Q: What is the target, and where does the binder sit on it?

A: It is a cystatin domain-containing protein from the fish family Leuciscidae. The binder, a nanobody, sits where strands, loops and part of a helix come together. All structures and binding effects here are computed predictions, not experimental measurements.

Q: Here are the starting sequences, numbered sequentially along each chain rather than by an antibody scheme.

Target: MTTEKQMPGGWSTEKPVTDEVENMCIKVANQAGVHFDVFIPKTYRHQTVAGRNFLVKVKVAEDDKYLHAMIFQAPSEGGKLTVKGVQYPKSNKDPLVPF

Nanobody: QVQLVESGGGLVQAGDSLRLSCAASGRTSSSYSMGWFRQALGKEREFVAVISGSGGRTYYTDSVKGRFTISRDNAKNTVYLQMNSLKPEDTAVYYCARDIILIVNDDDYIYGVAYWGQGTQVTVSS

Here is the predicted structure of the unmutated complex.
């Protein structure tokens, strides 16, 4: 779907994380004040704006415990990553919905 | 259900110390982070300190760094906040929290918390 049309302001379907998205999540986690015992990004959705928004589902415990993170990547200033919001706790069955 | 009960709050003078405790009850696990937030009258609840489930990692808001120390005793399912050199601006209701996600951006932070305590009042007079 990377070559498939995305309407500006529209969100993609949910798909497995790529190496790029996983690396973004790790950079964000390393900036966090709390290091997770488990941190496994699973799936994401993205939105093209001035920059890119990523909505990422991350497994953060061995049981059914996830977070949903909204991450913004700036368009030109080195692609600076800013976490805009998190929803926690979530379960695996919770839909990945923009917030 | 997890219940969190704070204790140790009170009225003290500037420069004094207090130690807050938070006992977790119910089915609990040492794999979950714990921490403290505070809310001063008329202000938003703010992050104070967090400790990882293992106890090996801590993080503090800048205004308390060097004065406050968070610790935990996993055998007792209890987290502590040692507050030294208290200032009037430390006056707030202090809330224990469990299952904390804290992410610090350059200029701000965001957080998620699964379980909150009921709060304990700390008042620091000059």
């Amino acid at each position: 779907m990377t070559t498939e049309k995305q309407m500006p302001g529209g969100w993609s379907t949910e798909k497995p994380v790529t190496d790029e998205v996983e690396n973004m999540c790790i950079k964000v986690a390393n900036q966090a004040g709390v290091h997770f015992d488990v941190f496994i990004p699973k799936t994401y959705r993205h939105q093209t704006v001035a920059g890119r928004n990523f909505l990422v589902k991350v497994k953060v415990a061995e049981d059914d415990k996830y977070l949903h993170a909204m991450i913004f990547q700036a368009p030109s200033e080195g692609g600076k990553l800013t976490v805009k919001g998190v929803q926690y706790p979530k379960s695996n069955k919770d839909p990945l919905v923009p917030f | 259900q997890v219940q969190l009960v704070e204790s140790g709050g009170g009225l003290v003078q500037a420069g004094d110390s207090l130690r807050l405790s938070c006992a977790a009850s119910g089915r609990t696990s040492s794999s979950y982070s714990m921490g403290w937030f505070r809310q001063a009258l008329g202000k938003e609840r703010e992050f104070v300190a967090v400790i990882s489930g293992s106890g090996g990692r801590t993080y503090y808001t800048d205004s308390v760094k060097g004065r406050f120390t968070i610790s935990r005793d996993n055998a007792k399912n209890t987290v502590y906040l040692q507050m030294n050199s208290l200032k009037p601006e430390d006056t707030a209701v202090y809330y224990c929290a469990r299952d904390i996600i804290l992410i610090v951006n350059d200029d701000d932070y965001i957080y998620g918390v699964a379980y909150w305590g009921q709060g304990t009042q700390v008042t620091v007079s000059s």

How are variants compared?

A: Each carries one nanobody edit and is judged against the current lead, initially the starting design. Most contacts come from CDR3, the nanobody's third binding loop.

Q: What does Ile103 to Pro do in CDR3?

A: It is predicted to be very harmful. Ile103 rests against target Val83, whereas the proline variant cannot be placed reliably on the target. Proline restricts the backbone and has less reach, which probably disrupts this hydrophobic contact.

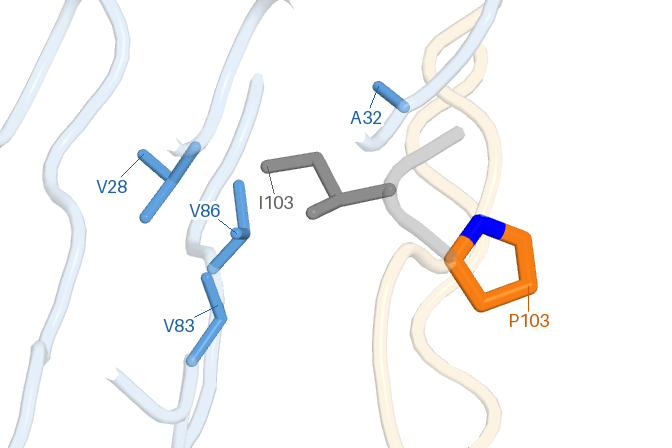
Ile103 to Pro near target Val28, Ala32, Val83 and Val86, with the old side chain gray, the new one orange and target residues blue. In every panel, a dashed line is a polar contact in that particular model; only those that persist from model to model count as bonds in the text.

Q: And Asn105 to Phe, in the same loop?

A: The predicted effect is negative. Asn105 touches target Thr82 and hydrogen-bonds to the backbone of Val83. With phenylalanine the binding arrangement becomes uncertain, plausibly because the ring cannot replace the amide's bond.

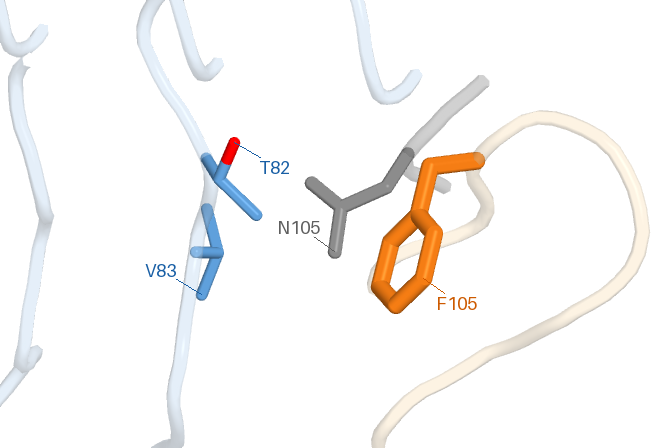
Asn105 to Phe beside target Thr82 and Val83.

Q: What about Asp99 to Glu, near the start of CDR3?

A: The modelled interface improves, and this variant becomes the current lead. Glutamate keeps the salt bridge to target Lys65 but gives up aspartate's contact with Tyr88. Nanobody Tyr115 now also leans on Lys65, so the longer acid may allow a better arrangement around that lysine.

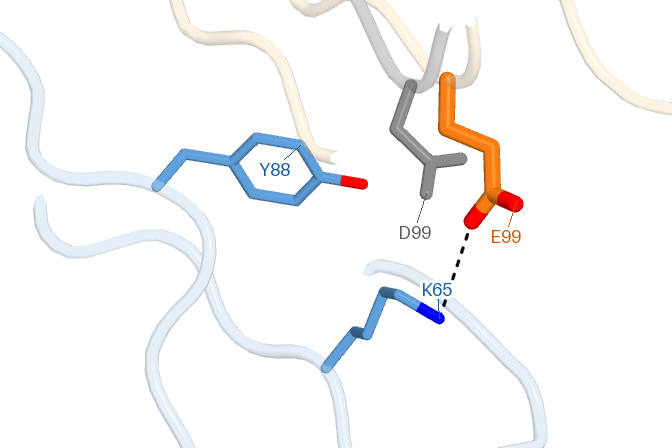
Asp99 to Glu with target Lys65 and Tyr88.

Q: How does Val104 to Ile fare in CDR3?

A: It is predicted to be helpful and joins Glu99 in the current lead. The backbone-to-backbone hydrogen bond with target Gln31 stays, the backbone forms a further bond to Gln31, and nanobody Ile103 reaches target Phe36. The extra carbon may help by subtly reseating the loop.

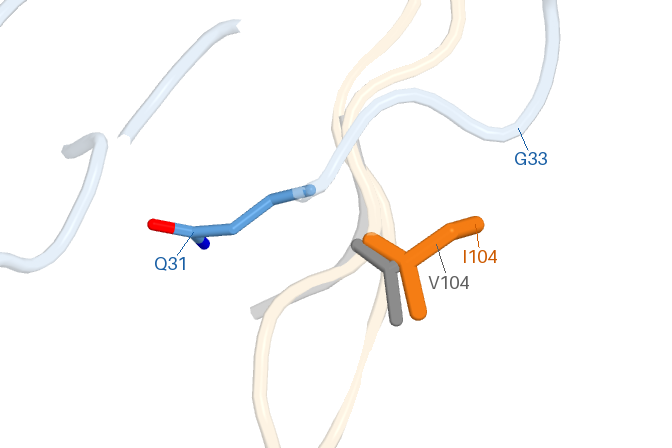
Val104 to Ile near target Gln31 and Gly33.

Q: What happens with Ala114 to Asp, late in CDR3?

A: The modelled interface deteriorates sharply. Alanine nestles against target Lys65 and Tyr88, while aspartate forms a salt bridge with Lys65 and touches Pro89. Nanobody Tyr115 loses its hold on Lys65, and Ile103 loses target Phe36. A larger, polar group seems to cost more here than a salt bridge repays.

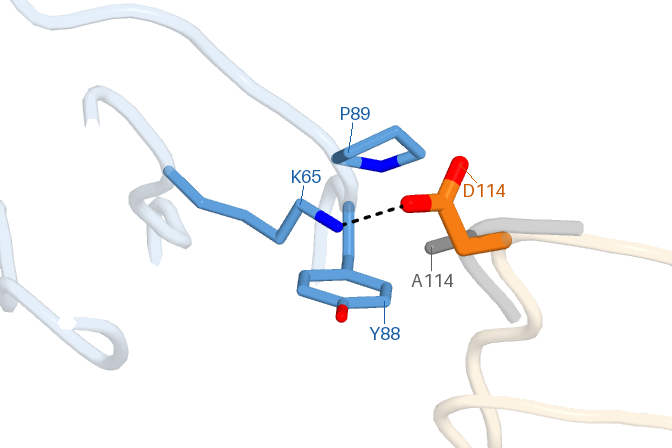
Ala114 to Asp among target Lys65, Tyr88 and Pro89.

Q: And Leu102 to Ile, also in CDR3?

A: It is predicted to impair binding severely. Leucine lies against target Gly33 and shares a backbone hydrogen bond with it; isoleucine only grazes that loop. Despite new contacts elsewhere, nanobody Ile104 loses its bonds to target Gln31, and nanobody Val50 leaves target Val34. Branching next to the backbone may prevent leucine's close fit.

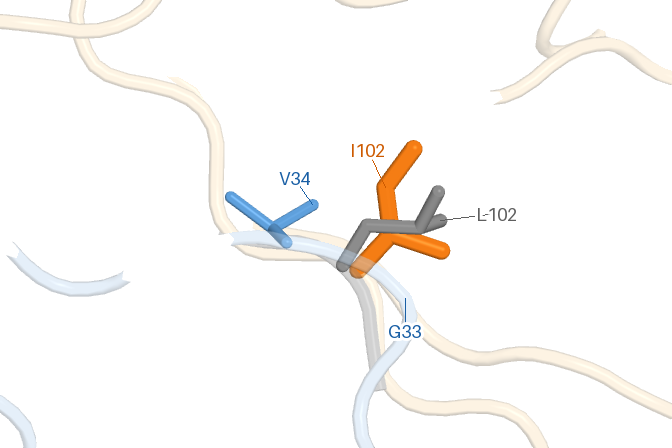
Leu102 to Ile beside target Gly33 and Val34.

Q: What does Ala114 to Gln do?

A: The predicted effect is strongly negative. Glutamine touches target Pro89 instead of Lys65 and Tyr88. Further along the interface, nanobody Ile103 and Ile104 lose target Phe36 and Gln31, respectively. Together with aspartate, this suggests that the spot suits a small, nonpolar side chain.

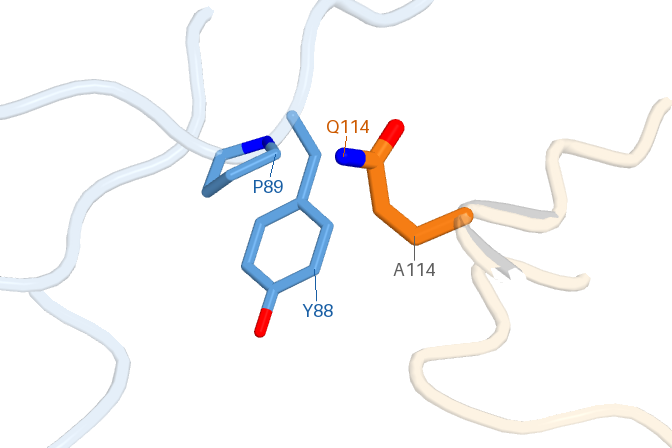
Ala114 to Gln near target Tyr88 and Pro89, with the old binder overlaid on the new pose.

Q: How about its neighbour, Val113 to Ala?

A: It is predicted to destabilize the complex substantially. Both residues merely brush target Tyr88 and Pro89, so direct contact explains little. However, nanobody Ile103 loses target Phe36, and Ile104 and Asn105 lose bonds to target Gln31. Valine may support the shape of CDR3.

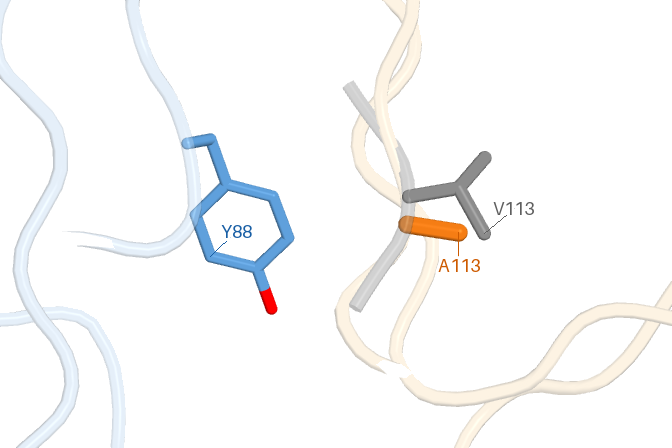
Val113 to Ala beside target Tyr88.

Q: What is the outcome of Asn105 to Tyr?

A: The modelled interface deteriorates badly. In the current lead, asparagine hydrogen-bonds to target Gln31 and the Val83 backbone; tyrosine just rests on Val83. Nanobody Ile104 also loses its Gln31 bonds. As with phenylalanine, a bulky ring appears to be a poor substitute for a compact amide.

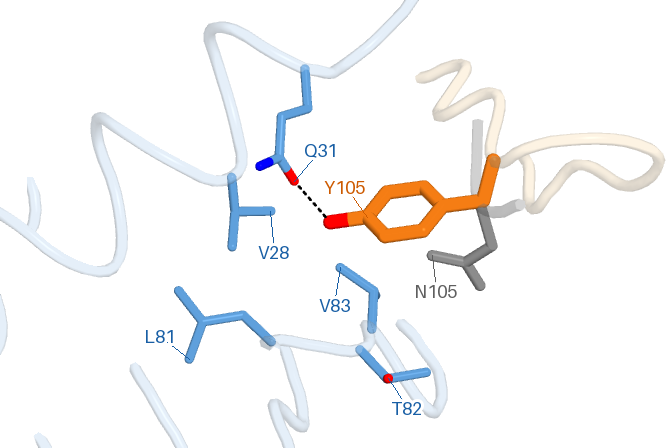
Asn105 to Tyr with target Val28, Gln31, Leu81, Thr82 and Val83.

Q: What about Ser33 to Val, in the nanobody's CDR1?

A: It is predicted to be harmless, with no clear gain, so the current lead stays. Valine settles against target Val34, which serine hardly reaches. That added hydrophobic contact apparently counts for little.

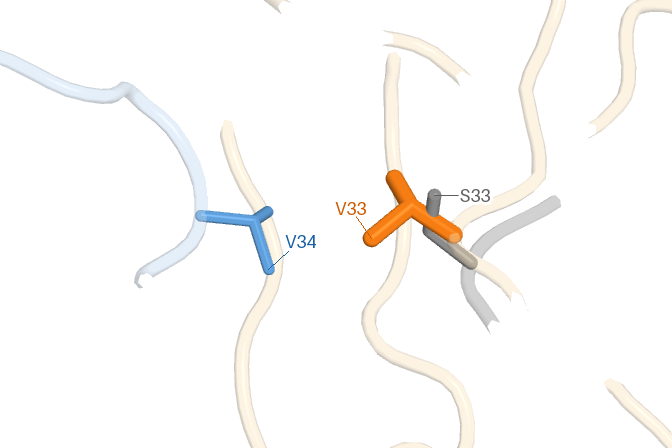
Nanobody Ser33 to Val beside target Val34.

Q: And Gly112 to Ile, back in CDR3?

A: It is predicted to be very harmful. Glycine scarcely meets target Val86 and Tyr88. Isoleucine does contact Val86, but the nanobody shifts, and its Leu102 and Ile104 lose their backbone bonds to target Gly33 and Gln31. The loop may need glycine's small size or flexibility.

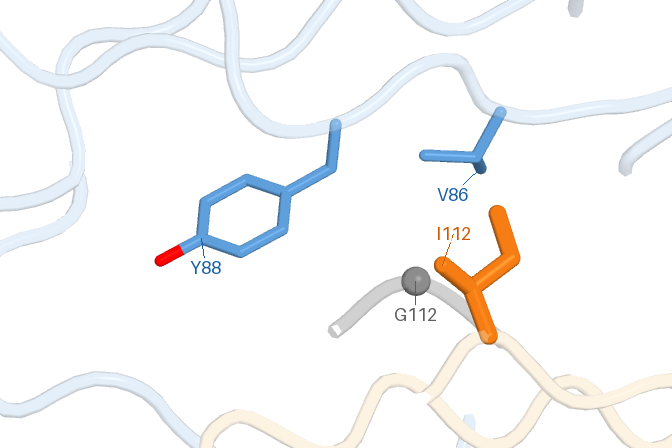
Gly112 to Ile near target Val86 and Tyr88.

Q: How does Ile103 to Phe fare?

A: It is predicted to stabilize the complex and becomes part of the current lead, alongside Glu99 and Ile104. The ring keeps isoleucine's contacts with target Ala32, Phe36 and Val83 and adds Val28, Leu67 and Val86. Nanobody Ile104 and Asn105 lose their bonds to target Gln31, but filling this hydrophobic pocket more fully seems to outweigh that.

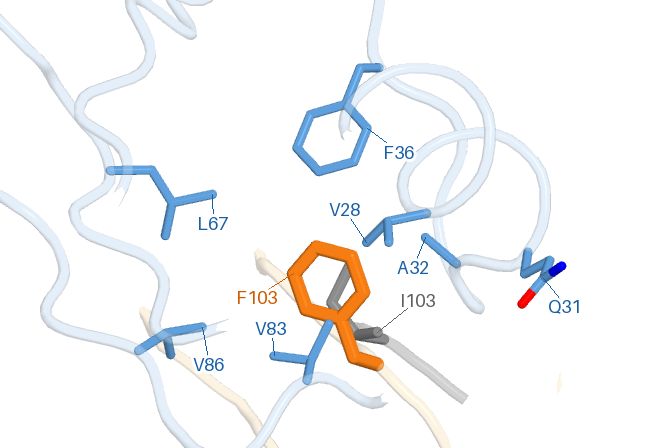
Ile103 to Phe among target Val28, Gln31, Ala32, Phe36, Leu67, Val83 and Val86.

Q: What does Gly112 to Trp do?

A: The predicted effect is negative. Tryptophan lies against target Tyr88 and Pro89, where glycine makes little contact, but the nanobody moves again and its Leu102 detaches from target Gly33. As with isoleucine, added bulk seems to buy local contact at the expense of the overall fit.

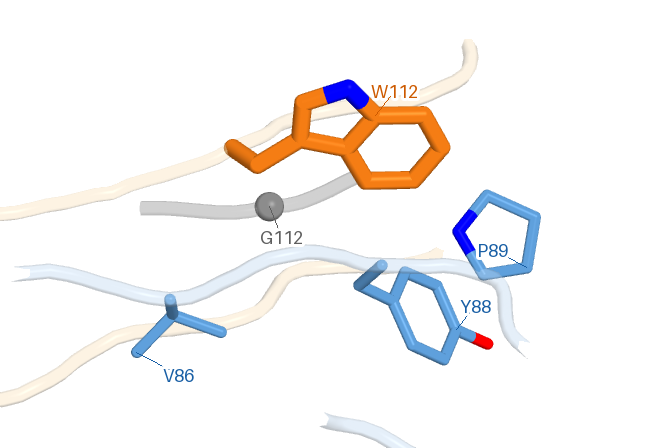
Gly112 to Trp with target Val86, Tyr88 and Pro89.

Q: What about Ile100 to Gly, in CDR3?

A: It is predicted to impair binding greatly. Isoleucine only skims target Val34, yet with glycine no dependable arrangement emerges. Target contacts do not explain this; the side chain may brace the loop, which glycine would leave more flexible.

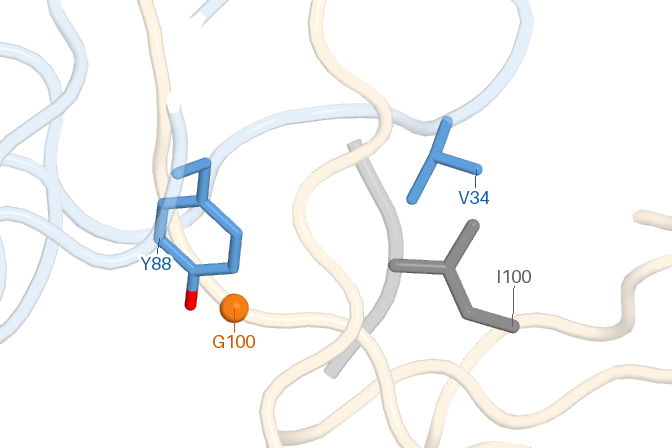
Ile100 to Gly near target Val34 and Tyr88, with the variant overlaid on the earlier design's pose.

Q: And Tyr32 to Arg, in the nanobody's CDR1?

A: The predicted effect is neutral, and the edit is not kept. Tyr32 touches the target in the starting design but has no consistent contact in the current lead, and arginine has none either. Nanobody Glu99 gains contacts with target Lys65 and Tyr88, without evident benefit.

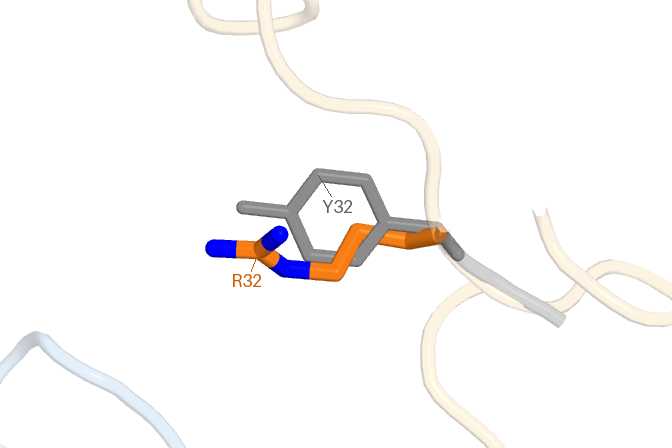
Nanobody Tyr32 to Arg, with no target residue close enough to be drawn.

Q: What happens with Ile101 to Leu, in CDR3?

A: The modelled interface deteriorates. Both side chains contact target Phe36, Leu67 and Tyr88, and nanobody Ile104 even regains its backbone bond to target Gln31. The contacts do not account for the decline, though isoleucine's shape may fit this hydrophobic surface better.

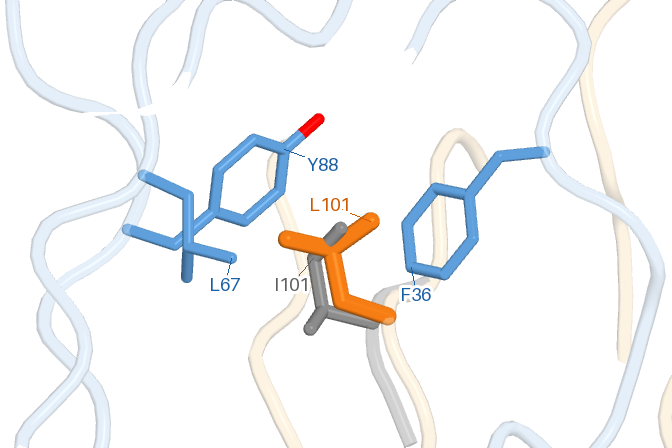
Ile101 to Leu against target Phe36, Leu67 and Tyr88.

Q: How does nanobody Ser33 to Asp compare?

A: It is predicted to be harmless but no real advance, so serine stays. Aspartate makes fuller contact with target Val34, while nanobody Ile104 gains target Gly33 and Tyr115 loses its packing against target Lys65. Accepting both valine and an acid, this position looks tolerant.

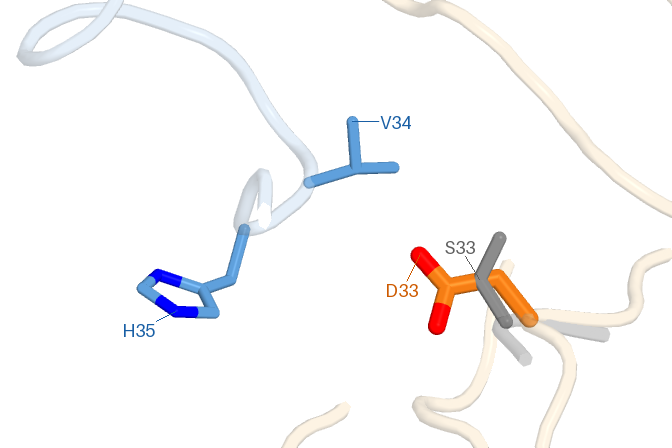
Nanobody Ser33 to Asp near target Val34 and His35.

Q: What about Leu102 to Glu?

A: It is predicted to destabilize the complex severely. Leucine covers target Gly33 and Val34 and keeps its backbone bond to Gly33, whereas the glutamate variant has no trustworthy placement. Charge probably suits this nonpolar patch poorly, and the isoleucine result suggests that shape matters too.

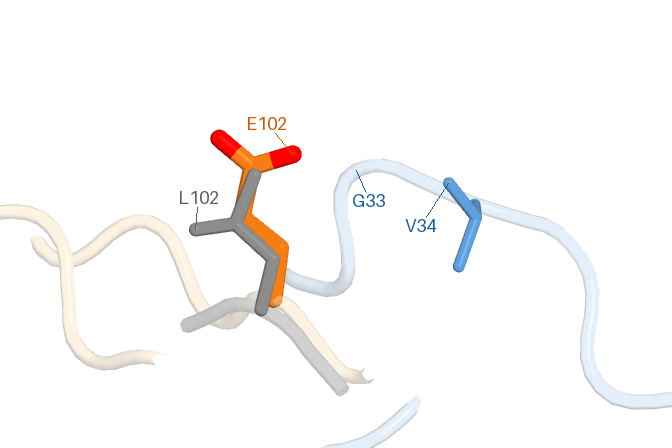
Leu102 to Glu beside target Gly33 and Val34.

Q: And Ile101 to Gly?

A: The predicted effect is strongly negative. Glycine has no side chain to set against target Phe36, Leu67 and Tyr88, and the nanobody's position becomes uncertain. With leucine's smaller setback, this suggests a need for both hydrophobic bulk and a particular shape.

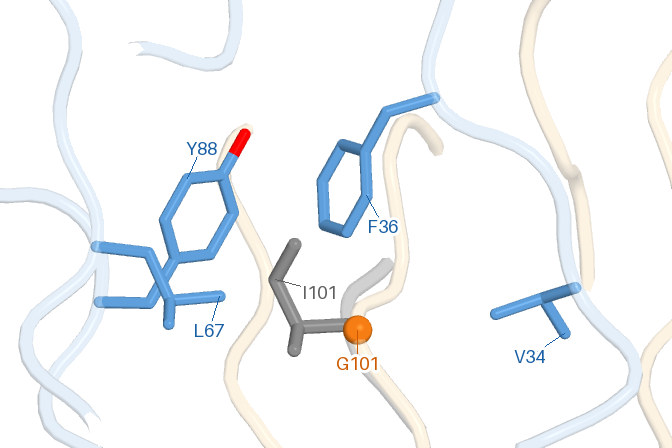
Ile101 to Gly with target Val34, Phe36, Leu67 and Tyr88.

Q: Which design comes out best overall?

A: The one combining Asp99 to Glu, Val104 to Ile and Ile103 to Phe. It is predicted to bind far better than the starting design, and its interface is modelled with confidence.

Final nanobody: QVQLVESGGGLVQAGDSLRLSCAASGRTSSSYSMGWFRQALGKEREFVAVISGSGGRTYYTDSVKGRFTISRDNAKNTVYLQMNSLKPEDTAVYYCAREIILFINDDDYIYGVAYWGQGTQVTVSS

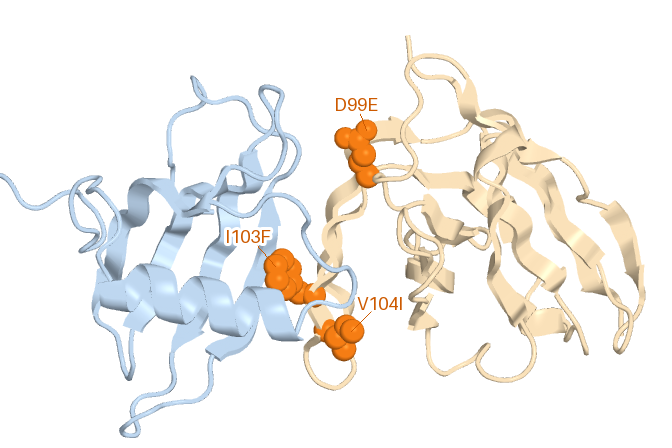
The whole final complex, with the target pale blue, the binder pale orange and side chains that differ from the start as orange spheres.

Q: What does this target want from a binder?

A: The predictions favor a hydrophobic core in CDR3. Nanobody Phe103 fills the pocket lined by target Val28, Ala32, Phe36, Leu67, Val83 and Val86. Nanobody Ile101 covers target Phe36, Leu67 and Tyr88, while Leu102 lies on target Gly33 and Val34, held by a backbone bond. Isoleucine is preferred to valine at nanobody position 104.

Around that core, they favor nanobody Asn105 bonding to the target's Val83 backbone, and Glu99, Tyr115 and a small Ala114 gathered around target Lys65. Nanobody Asp106 pairs with target Lys80, Ile110 contacts target Gly85 and Val86, and Val50 meets target Val34, though no variant tests those positions.

On the nanobody, the predictions argue against proline at 103, aromatic rings at 105, bulk at 112, larger polar groups at 114, charge at 102, and even swapping leucine and isoleucine at 101 or 102. They also disfavor trimming Ile100, Ile101 or Val113, while CDR1 positions 32 and 33 tolerate the changes tried. Added contacts appear to pay only when the CDR3 core stays seated.